The starting design, a minibinder of 92 residues, lay with four helices against a largely helical surface of its target, a Chloroflexota protein annotated as a chordopoxvirus fusion protein. All structures and binding outcomes described here were computed rather than measured.

Target sequence, possibly a single domain: MERSGVTAEMYQTITAIVEDKLRDIRVTRESFDRLTEAQARSEERLGRVEQALEKLVHIQSHLAKEVGALSTTIGFGLEDVAKVVLPGYLERHFNISLKKELERRFFSLDGRELEVNLYGEGKRNGKKVTIIGEAKSRIYDREVRRFVRQISPLLPHISGDVIKVMFGFLIHPSAEKPAQEAEIILIASYQR

Starting binder sequence: SSLIEEVKAMSIKEFVEYVAELIREIFEDPDDAEEVIEVMRETARKATEYVERVYGPLTPELELKVKLIILIITRDAIYFQLEKVARRARSQ

Here is the predicted structure of the unmutated complex.
Amino acid sequence: MERSGVTAEMYQTITAIVEDKLRDIRVTRESFDRLTEAQARSEERLGRVEQALEKLVHIQSHLAKEVGALSTTIGFGLEDVAKVVLPGYLERHFNISLKKELERRFFSLDGRELEVNLYGEGKRNGKKVTIIGEAKSRIYDREVRRFVRQISPLLPHISGDVIKVMFGFLIHPSAEKPAQEAEIILIASYQR
Amino acid sequence: SSLIEEVKAMSIKEFVEYVAELIREIFEDPDDAEEVIEVMRETARKATEYVERVYGPLTPELELKVKLIILIITRDAIYFQLEKVARRARSQ
């Protein structure tokens, strides 16, 4: 599909670069083949945009590694990060409005205790939804399958739609297929 | 690198302003940049308030976690705003 004007194509290119820089380690670039002076100024601006995004990605990656290395010695943990991040993310991307902060919740079912690390209630398009989530530093296929097994007994006891979320600093590619199959939203600070 | 050491030495306020300048480089229309910056600043305030309420005064280690939260939200906000810009451009 061809977009009108140099400005439209430039913003589409920037969007693709942001997606690569913020989800994927690999960098994708497009070049403008038919340069005029206006196109050359657009390429210079695109260069500055790429540099700003590279700085953000670099800083985030380094800080995520340092926070991971410190997590065993500091009380502020990954669940705290998720509690601050997830409400805005869910609202922007899924139109979900939470009623209260996400919280740790225990359930007693048939003599067993089930713990949900990130529990919340809210609405999406006027309908009640329940958020069931977990924060893990690294999320592989194993973590996804374990999460599914852990929450499965609870699901029949929840009325309305259930939104299942896993938040992590790293989401390994092996987690993507089982999460898609189980309808789990994966959210990460960066991906390997 | 020297950038990472500079960032680690910044106060939360200095870090927010540094990131705001990077956001301004990304968006041609300053109104789009300011939309993202407002999300970032609100997050910085909420994260700082949360950490101070629960864990007490910010230590350098807690500041690193707050900075990471700011970047996670800023990345998402940039992404969201760029999609809005792209939609506007397609309808022109």

The binder's first two helices followed the target from Arg45 to Glu66, mixing nonpolar contacts with salt bridges. The third met the target's Phe76 loop and Asp80, while the fourth reached from target Ile59 and Leu63 across Val81 and Val85 to Arg92. Each round mutated the baseline, the best binder so far.

In the first round, with Glu61 to Ala, Lys65 to Arg and Arg90 to Ala, the binder was predicted to bind much like the baseline. The pose shifted, and Ala61 no longer reached target Leu70. Arg65 still lay against target Val67, Ile74 and Phe76 but lacked the lysine's hydrogen bond to the Phe76 backbone, which suggested that this bond was dispensable. Position 90 had no lasting contact in either form.

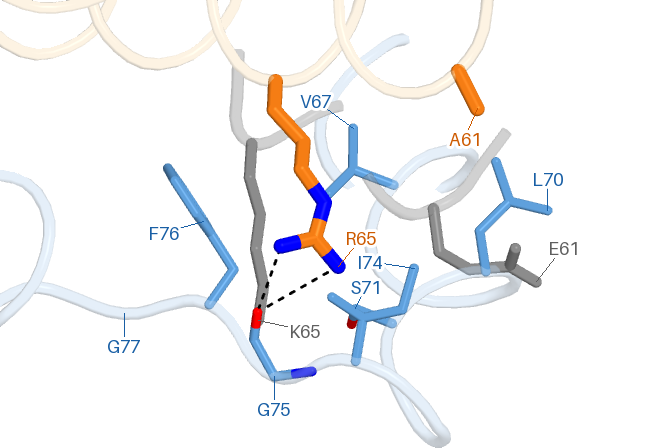
Lys65 to Arg and Glu61 to Ala near target Val67, Leu70, Ile74 and Phe76, with old side chains in gray, new ones in orange and target residues in blue. These views use one predicted model apiece and draw its polar contacts as dashes; the text follows the consensus of the predictions, so the two can differ.

Round two combined Ile4 to Val, Lys67 to Arg and Arg75 to Phe, and predicted affinity stayed flat. The shorter Val4 lost target Ile59, and position 67 remained peripheral. In a shifted pose, Phe75 exchanged hydrogen bonds to the target backbone at Ala188 and Ser189 for packing against Ile25, Leu56, Val57 and Gln60, perhaps an even trade.

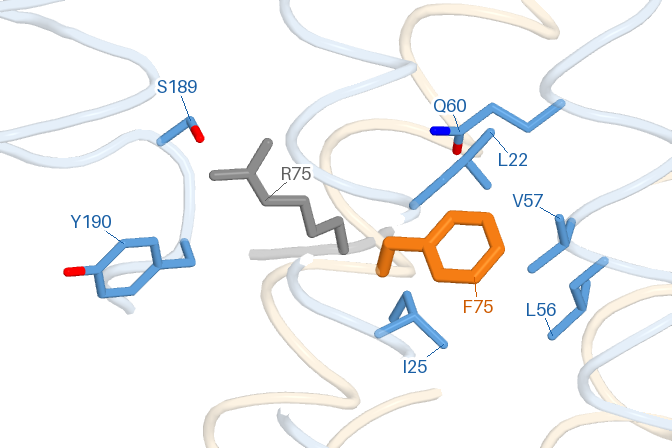
Arg75 to Phe among target Ile25, Leu56, Val57, Gln60 and Ser189.

Relative to the baseline, Asp29 to Gln, Glu61 to Met and Asp76 to Val made the modelled interaction neither stronger nor weaker. Val76 gave up a salt bridge to target Arg92 and a hydrogen bond to His93, settling against Tyr190. As the pose moved, binder Glu42 paired with target Arg92, possibly compensating. Met61 added target Ile74, while position 29 stayed off the interface.

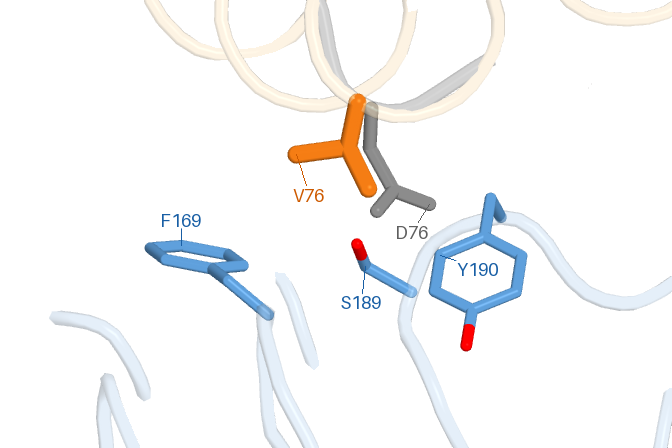
Asp76 to Val near target Phe169, Ser189 and Tyr190, with the old binder laid onto the new pose.

With Ala47 to Ile, Glu61 to Gln and Lys65 to Ile in round four, the predicted hold was neither firmer nor looser. The larger Ile47 rested on target Val84, and Gln61 reached Ile74. However, Ile65 lost target Ile74 and the bond to the Phe76 backbone, while binder Ile69 left target Val84. Packing seemed to have been redistributed more than increased.

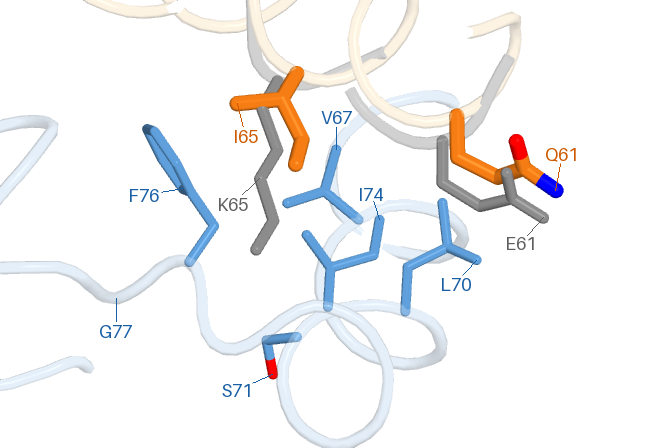
Lys65 to Ile and Glu61 to Gln beside target Val67, Leu70, Ile74 and Phe76.

For predicted binding, Glu25 to Met and Phe27 to Met were inconsequential. Met25 replaced a salt bridge to target Arg48 with a nonpolar contact to Ala52, and position 27 only grazed target Arg45 before and after. Exposed salt bridges often contribute little because water competes for both charges, which may have applied here.

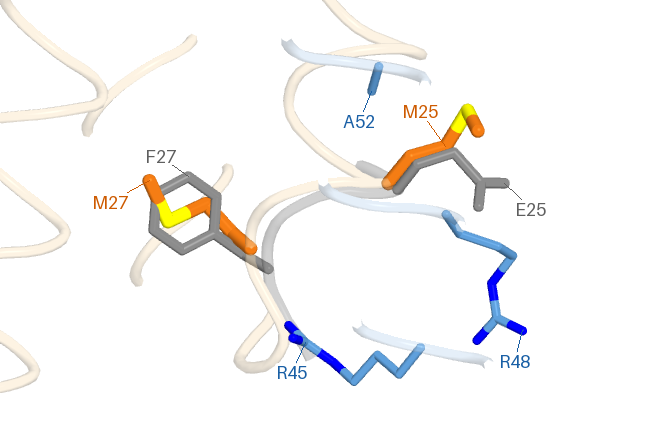
Glu25 to Met and Phe27 to Met near target Arg45, Arg48 and Ala52.

Round six introduced Leu22 to Glu, Arg75 to Ile and Ala89 to Arg, and the binder was expected to bind about as tightly as the baseline. Glu22 lost target Ala52 but formed a salt bridge with Lys55, and Arg89 reached target Thr36. The pose shifted, and Ile75, like the earlier phenylalanine, traded backbone hydrogen bonds for packing around target Leu56, Val57 and Gln60.

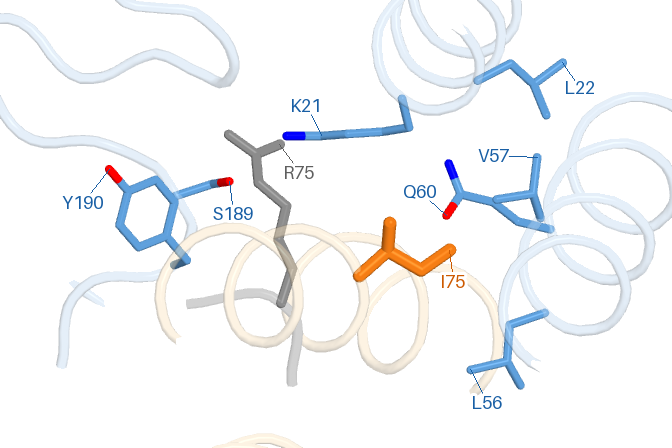
Arg75 to Ile among target Lys21, Leu56, Val57, Gln60 and Ser189.

After Leu3 to Asn, Lys65 to Gln and Phe80 to Arg, computed affinity was again level. The small, polar Asn3 let go of target Lys55 and Ile59, while Gln65 kept the lysine's packing without its hydrogen bond. Arg80 bonded to the backbone of target Arg92 and reached His93, but placing two positive charges together may have offset that gain.

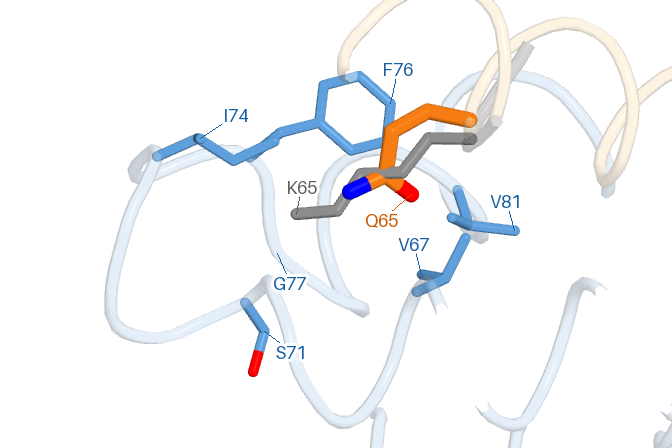
Lys65 to Gln beside target Val67, Ile74 and Phe76.

In round eight, Val54 to Lys, Tyr79 to Arg and Leu82 to Tyr made the predicted interaction stronger, and all three entered the baseline. Arg79 exchanged packing on target Val18 for a hydrogen bond to the Arg192 backbone, and binder Arg75 gained contact with target Gln60. These were plausible contributors, although no mutation was isolated. The other two, at positions previously off the interface, explained little: Tyr82 only brushed target Val49, and Lys54 sat near the like charge of target Lys83.

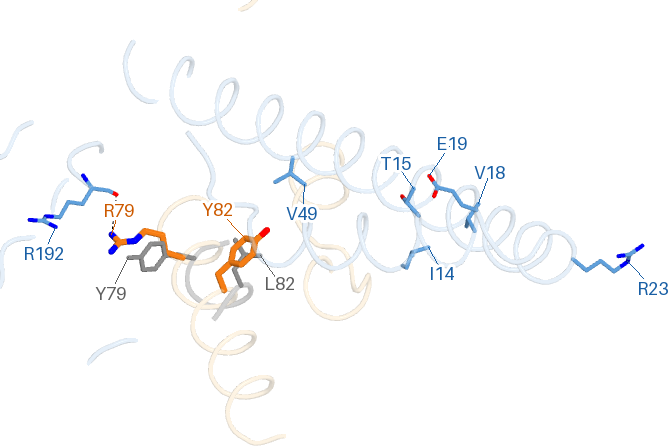
Tyr79 to Arg and Leu82 to Tyr, shown with target Val18, Val49 and Arg192.

Judged against this new baseline, the variant with Glu61 to Ala, Arg75 to Leu and Tyr82 to Leu had a looser predicted hold. Leu75 lost target Gln60 and a hydrogen bond to the Tyr190 backbone, touching Ile25 instead. Ala61 left target Ile74 for Val6 and Tyr11, and Leu82 met target Leu53. Since alanine at 61 and nonpolar residues at 75 had been tolerated before, the cost may have come from this particular shift in pose, which drew binder Val51 and Tyr55 off target Phe76.

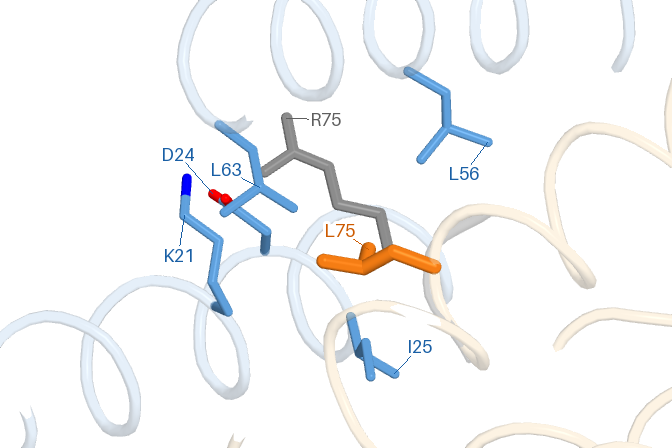
Arg75 to Leu near target Lys21, Asp24 and Ile25, with the old binder laid onto the new pose.

Round ten brought Leu3 to Phe, Tyr55 to Arg and Leu64 to Tyr, which together were harmful to predicted binding. Phe3 added target His58, and Tyr64 settled on target Leu63. Arg55 kept a hydrogen bond to the target's Gly75 backbone but lost the tyrosine's packing on Gly75, Phe76 and Asp80 and its bond to Asp80. A long, charged side chain may have suited this spot poorly, though the other mutations could share the blame.

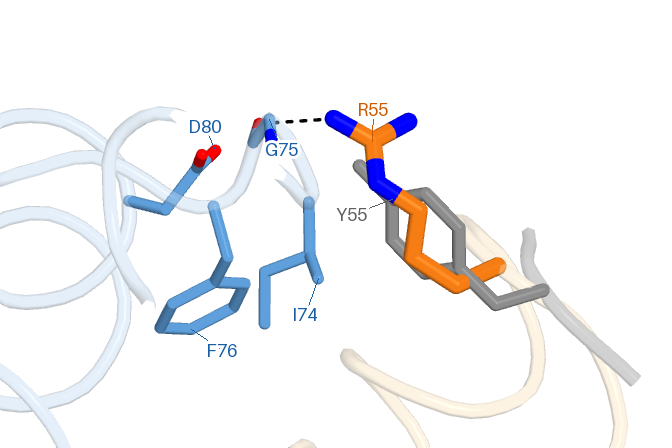
Tyr55 to Arg beside target Gly75, Phe76 and Asp80.

With Lys65 to Tyr, Ile73 to Ala and Phe80 to Tyr, the binder was predicted to bind more tightly, and this became the baseline. Tyr65 set an aromatic ring against target Val67, Ile74 and Phe76 and hydrogen-bonded to the Ser71 backbone. Tyr80 bonded to the target's Arg92 backbone and reached His93, as arginine had, but without the like charge. Ala73 gave up target Val85. The tyrosines' ability both to pack and to bond offered a likely explanation, though neither was tried alone.

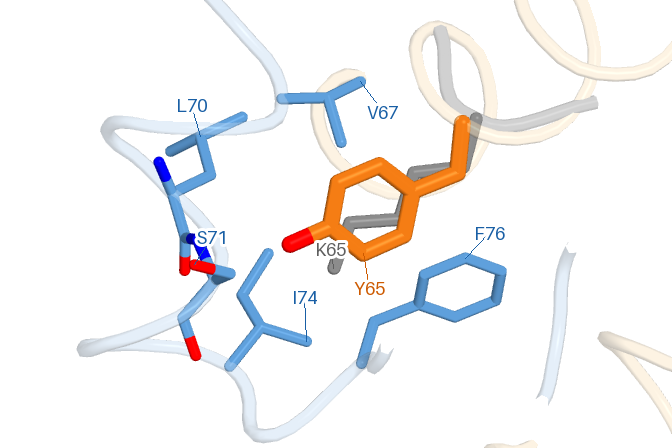
Lys65 to Tyr among target Val67, Ser71, Ile74 and Phe76.

In round twelve, Tyr55 to Gly and Tyr82 to Leu raised the computed affinity, and both were carried forward. Gly55 lost the hydrogen bond to target Asp80 and scarcely met Phe76, but binder Tyr50, Lys54 and Leu62 now closed around Phe76. Removing the side chain may have made room for them, which the bulky arginine could not have done. Position 82 moved from target Ile25 to Met10, so it too may have contributed.

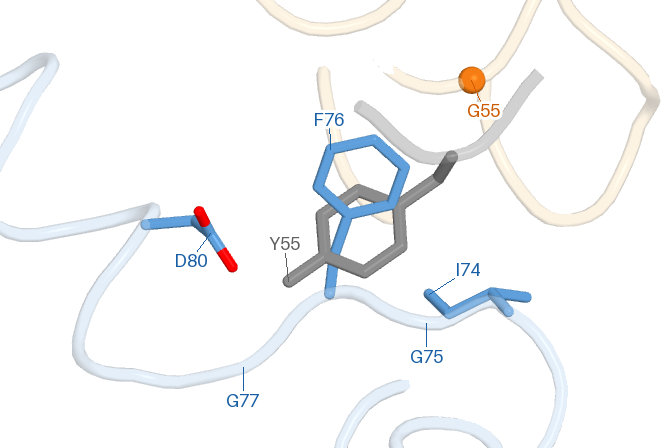
Tyr55 to Gly beside target Gly75, Phe76, Gly77 and Asp80.

Relative to that baseline, Val51 to Gln, Arg53 to Tyr and Leu82 to Phe made the predicted interaction far weaker. The polar Gln51 all but lost target Phe76, Tyr53 forfeited the salt bridge to target Glu101, and Phe82 moved from target Met10 to Ile14. Binder Tyr65 also swapped its bonds to the target's Gly77 and Val81 backbone for bonding at Phe76. The fit around this loop appeared disturbed, and a new salt bridge from binder Lys54 to target Asp80 did not rescue it.

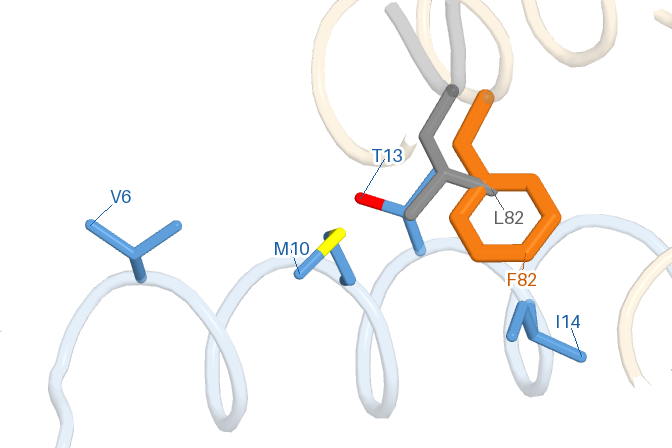
Leu82 to Phe near target Met10, Thr13 and Ile14.

Round fourteen's Glu25 to Arg, Leu68 to Ala and Leu82 to Ala left the modelled hold about as firm as the baseline's. Arg25 lost the salt bridge to target Arg48 and lay on Ala52, near the like charge of Lys55. Ala68 surrendered most of its packing on target Leu63, Ala64 and Val67, and Ala82 left target Met10. The contacts did not explain why these losses cost so little.

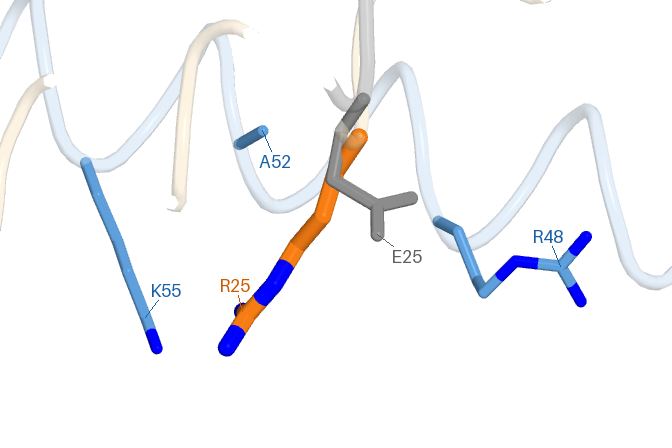
Glu25 to Arg near target Arg48, Ala52 and Lys55.

For predicted binding, Tyr50 to Arg, Val51 to Ser and Arg79 to Pro were severely harmful. Arg50 kept the tyrosine's neighbours and formed salt bridges with target Asp80 and Glu101, though close to Lys83. Ser51 still touched target Phe76, but binder Lys54 left it, and Tyr65 again lost its bonds to target Gly77 and Val81. More polar surroundings probably suited Phe76 poorly. Position 79 had little contact to lose, but proline may have strained the fourth helix.

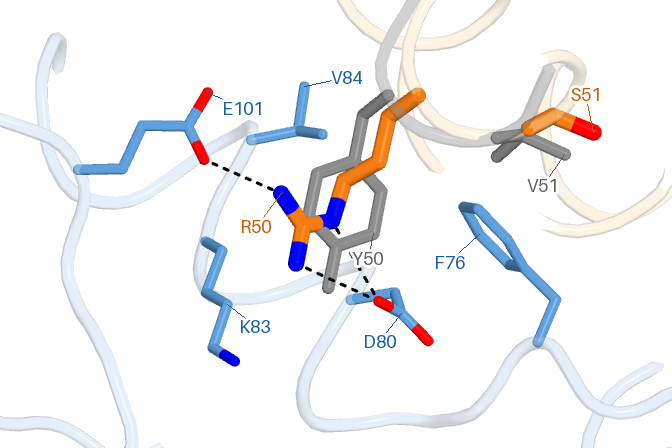
Tyr50 to Arg and Val51 to Ser beside target Phe76, Asp80, Lys83, Val84 and Glu101.

The best design was therefore that of round twelve, predicted to bind far better than the start through a confidently modelled interface. It carried Val54 to Lys, Tyr55 to Gly, Lys65 to Tyr, Ile73 to Ala, Tyr79 to Arg and Phe80 to Tyr, with position 82 restored to leucine.

Final binder sequence: SSLIEEVKAMSIKEFVEYVAELIREIFEDPDDAEEVIEVMRETARKATEYVERKGGPLTPELELYVKLIILIATRDAIRYQLEKVARRARSQ

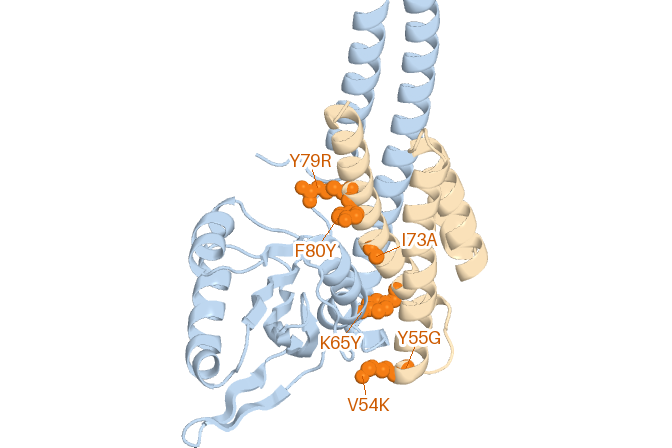
The whole final complex, with the target in pale blue, the binder in pale orange and side chains that differ from the start as orange spheres.

The predictions favored, above all, a close and largely nonpolar enclosure of target Phe76, formed by binder Tyr50, Val51, Leu62, Tyr65 and the chain of Lys54, with glycine at 55 apparently leaving room. They also favored binder Tyr80 against target Arg92 and His93, alongside the retained Asp76. Aliphatic side chains carried much of the remaining interface: binder positions 3, 4, 7 and 71 around target Ile59, 22 and 26 at Ala52, and 69 and 72 at Val81 and Val85. Binder positions 25 and 68 tolerated substantial change. The mutations to avoid, each seen only in combination, were polar replacements of Val51, arginine at 50 or 55, loss of Arg53 and proline in the fourth helix. New salt bridges did not make up for a disturbed fit around the target's Phe76 loop.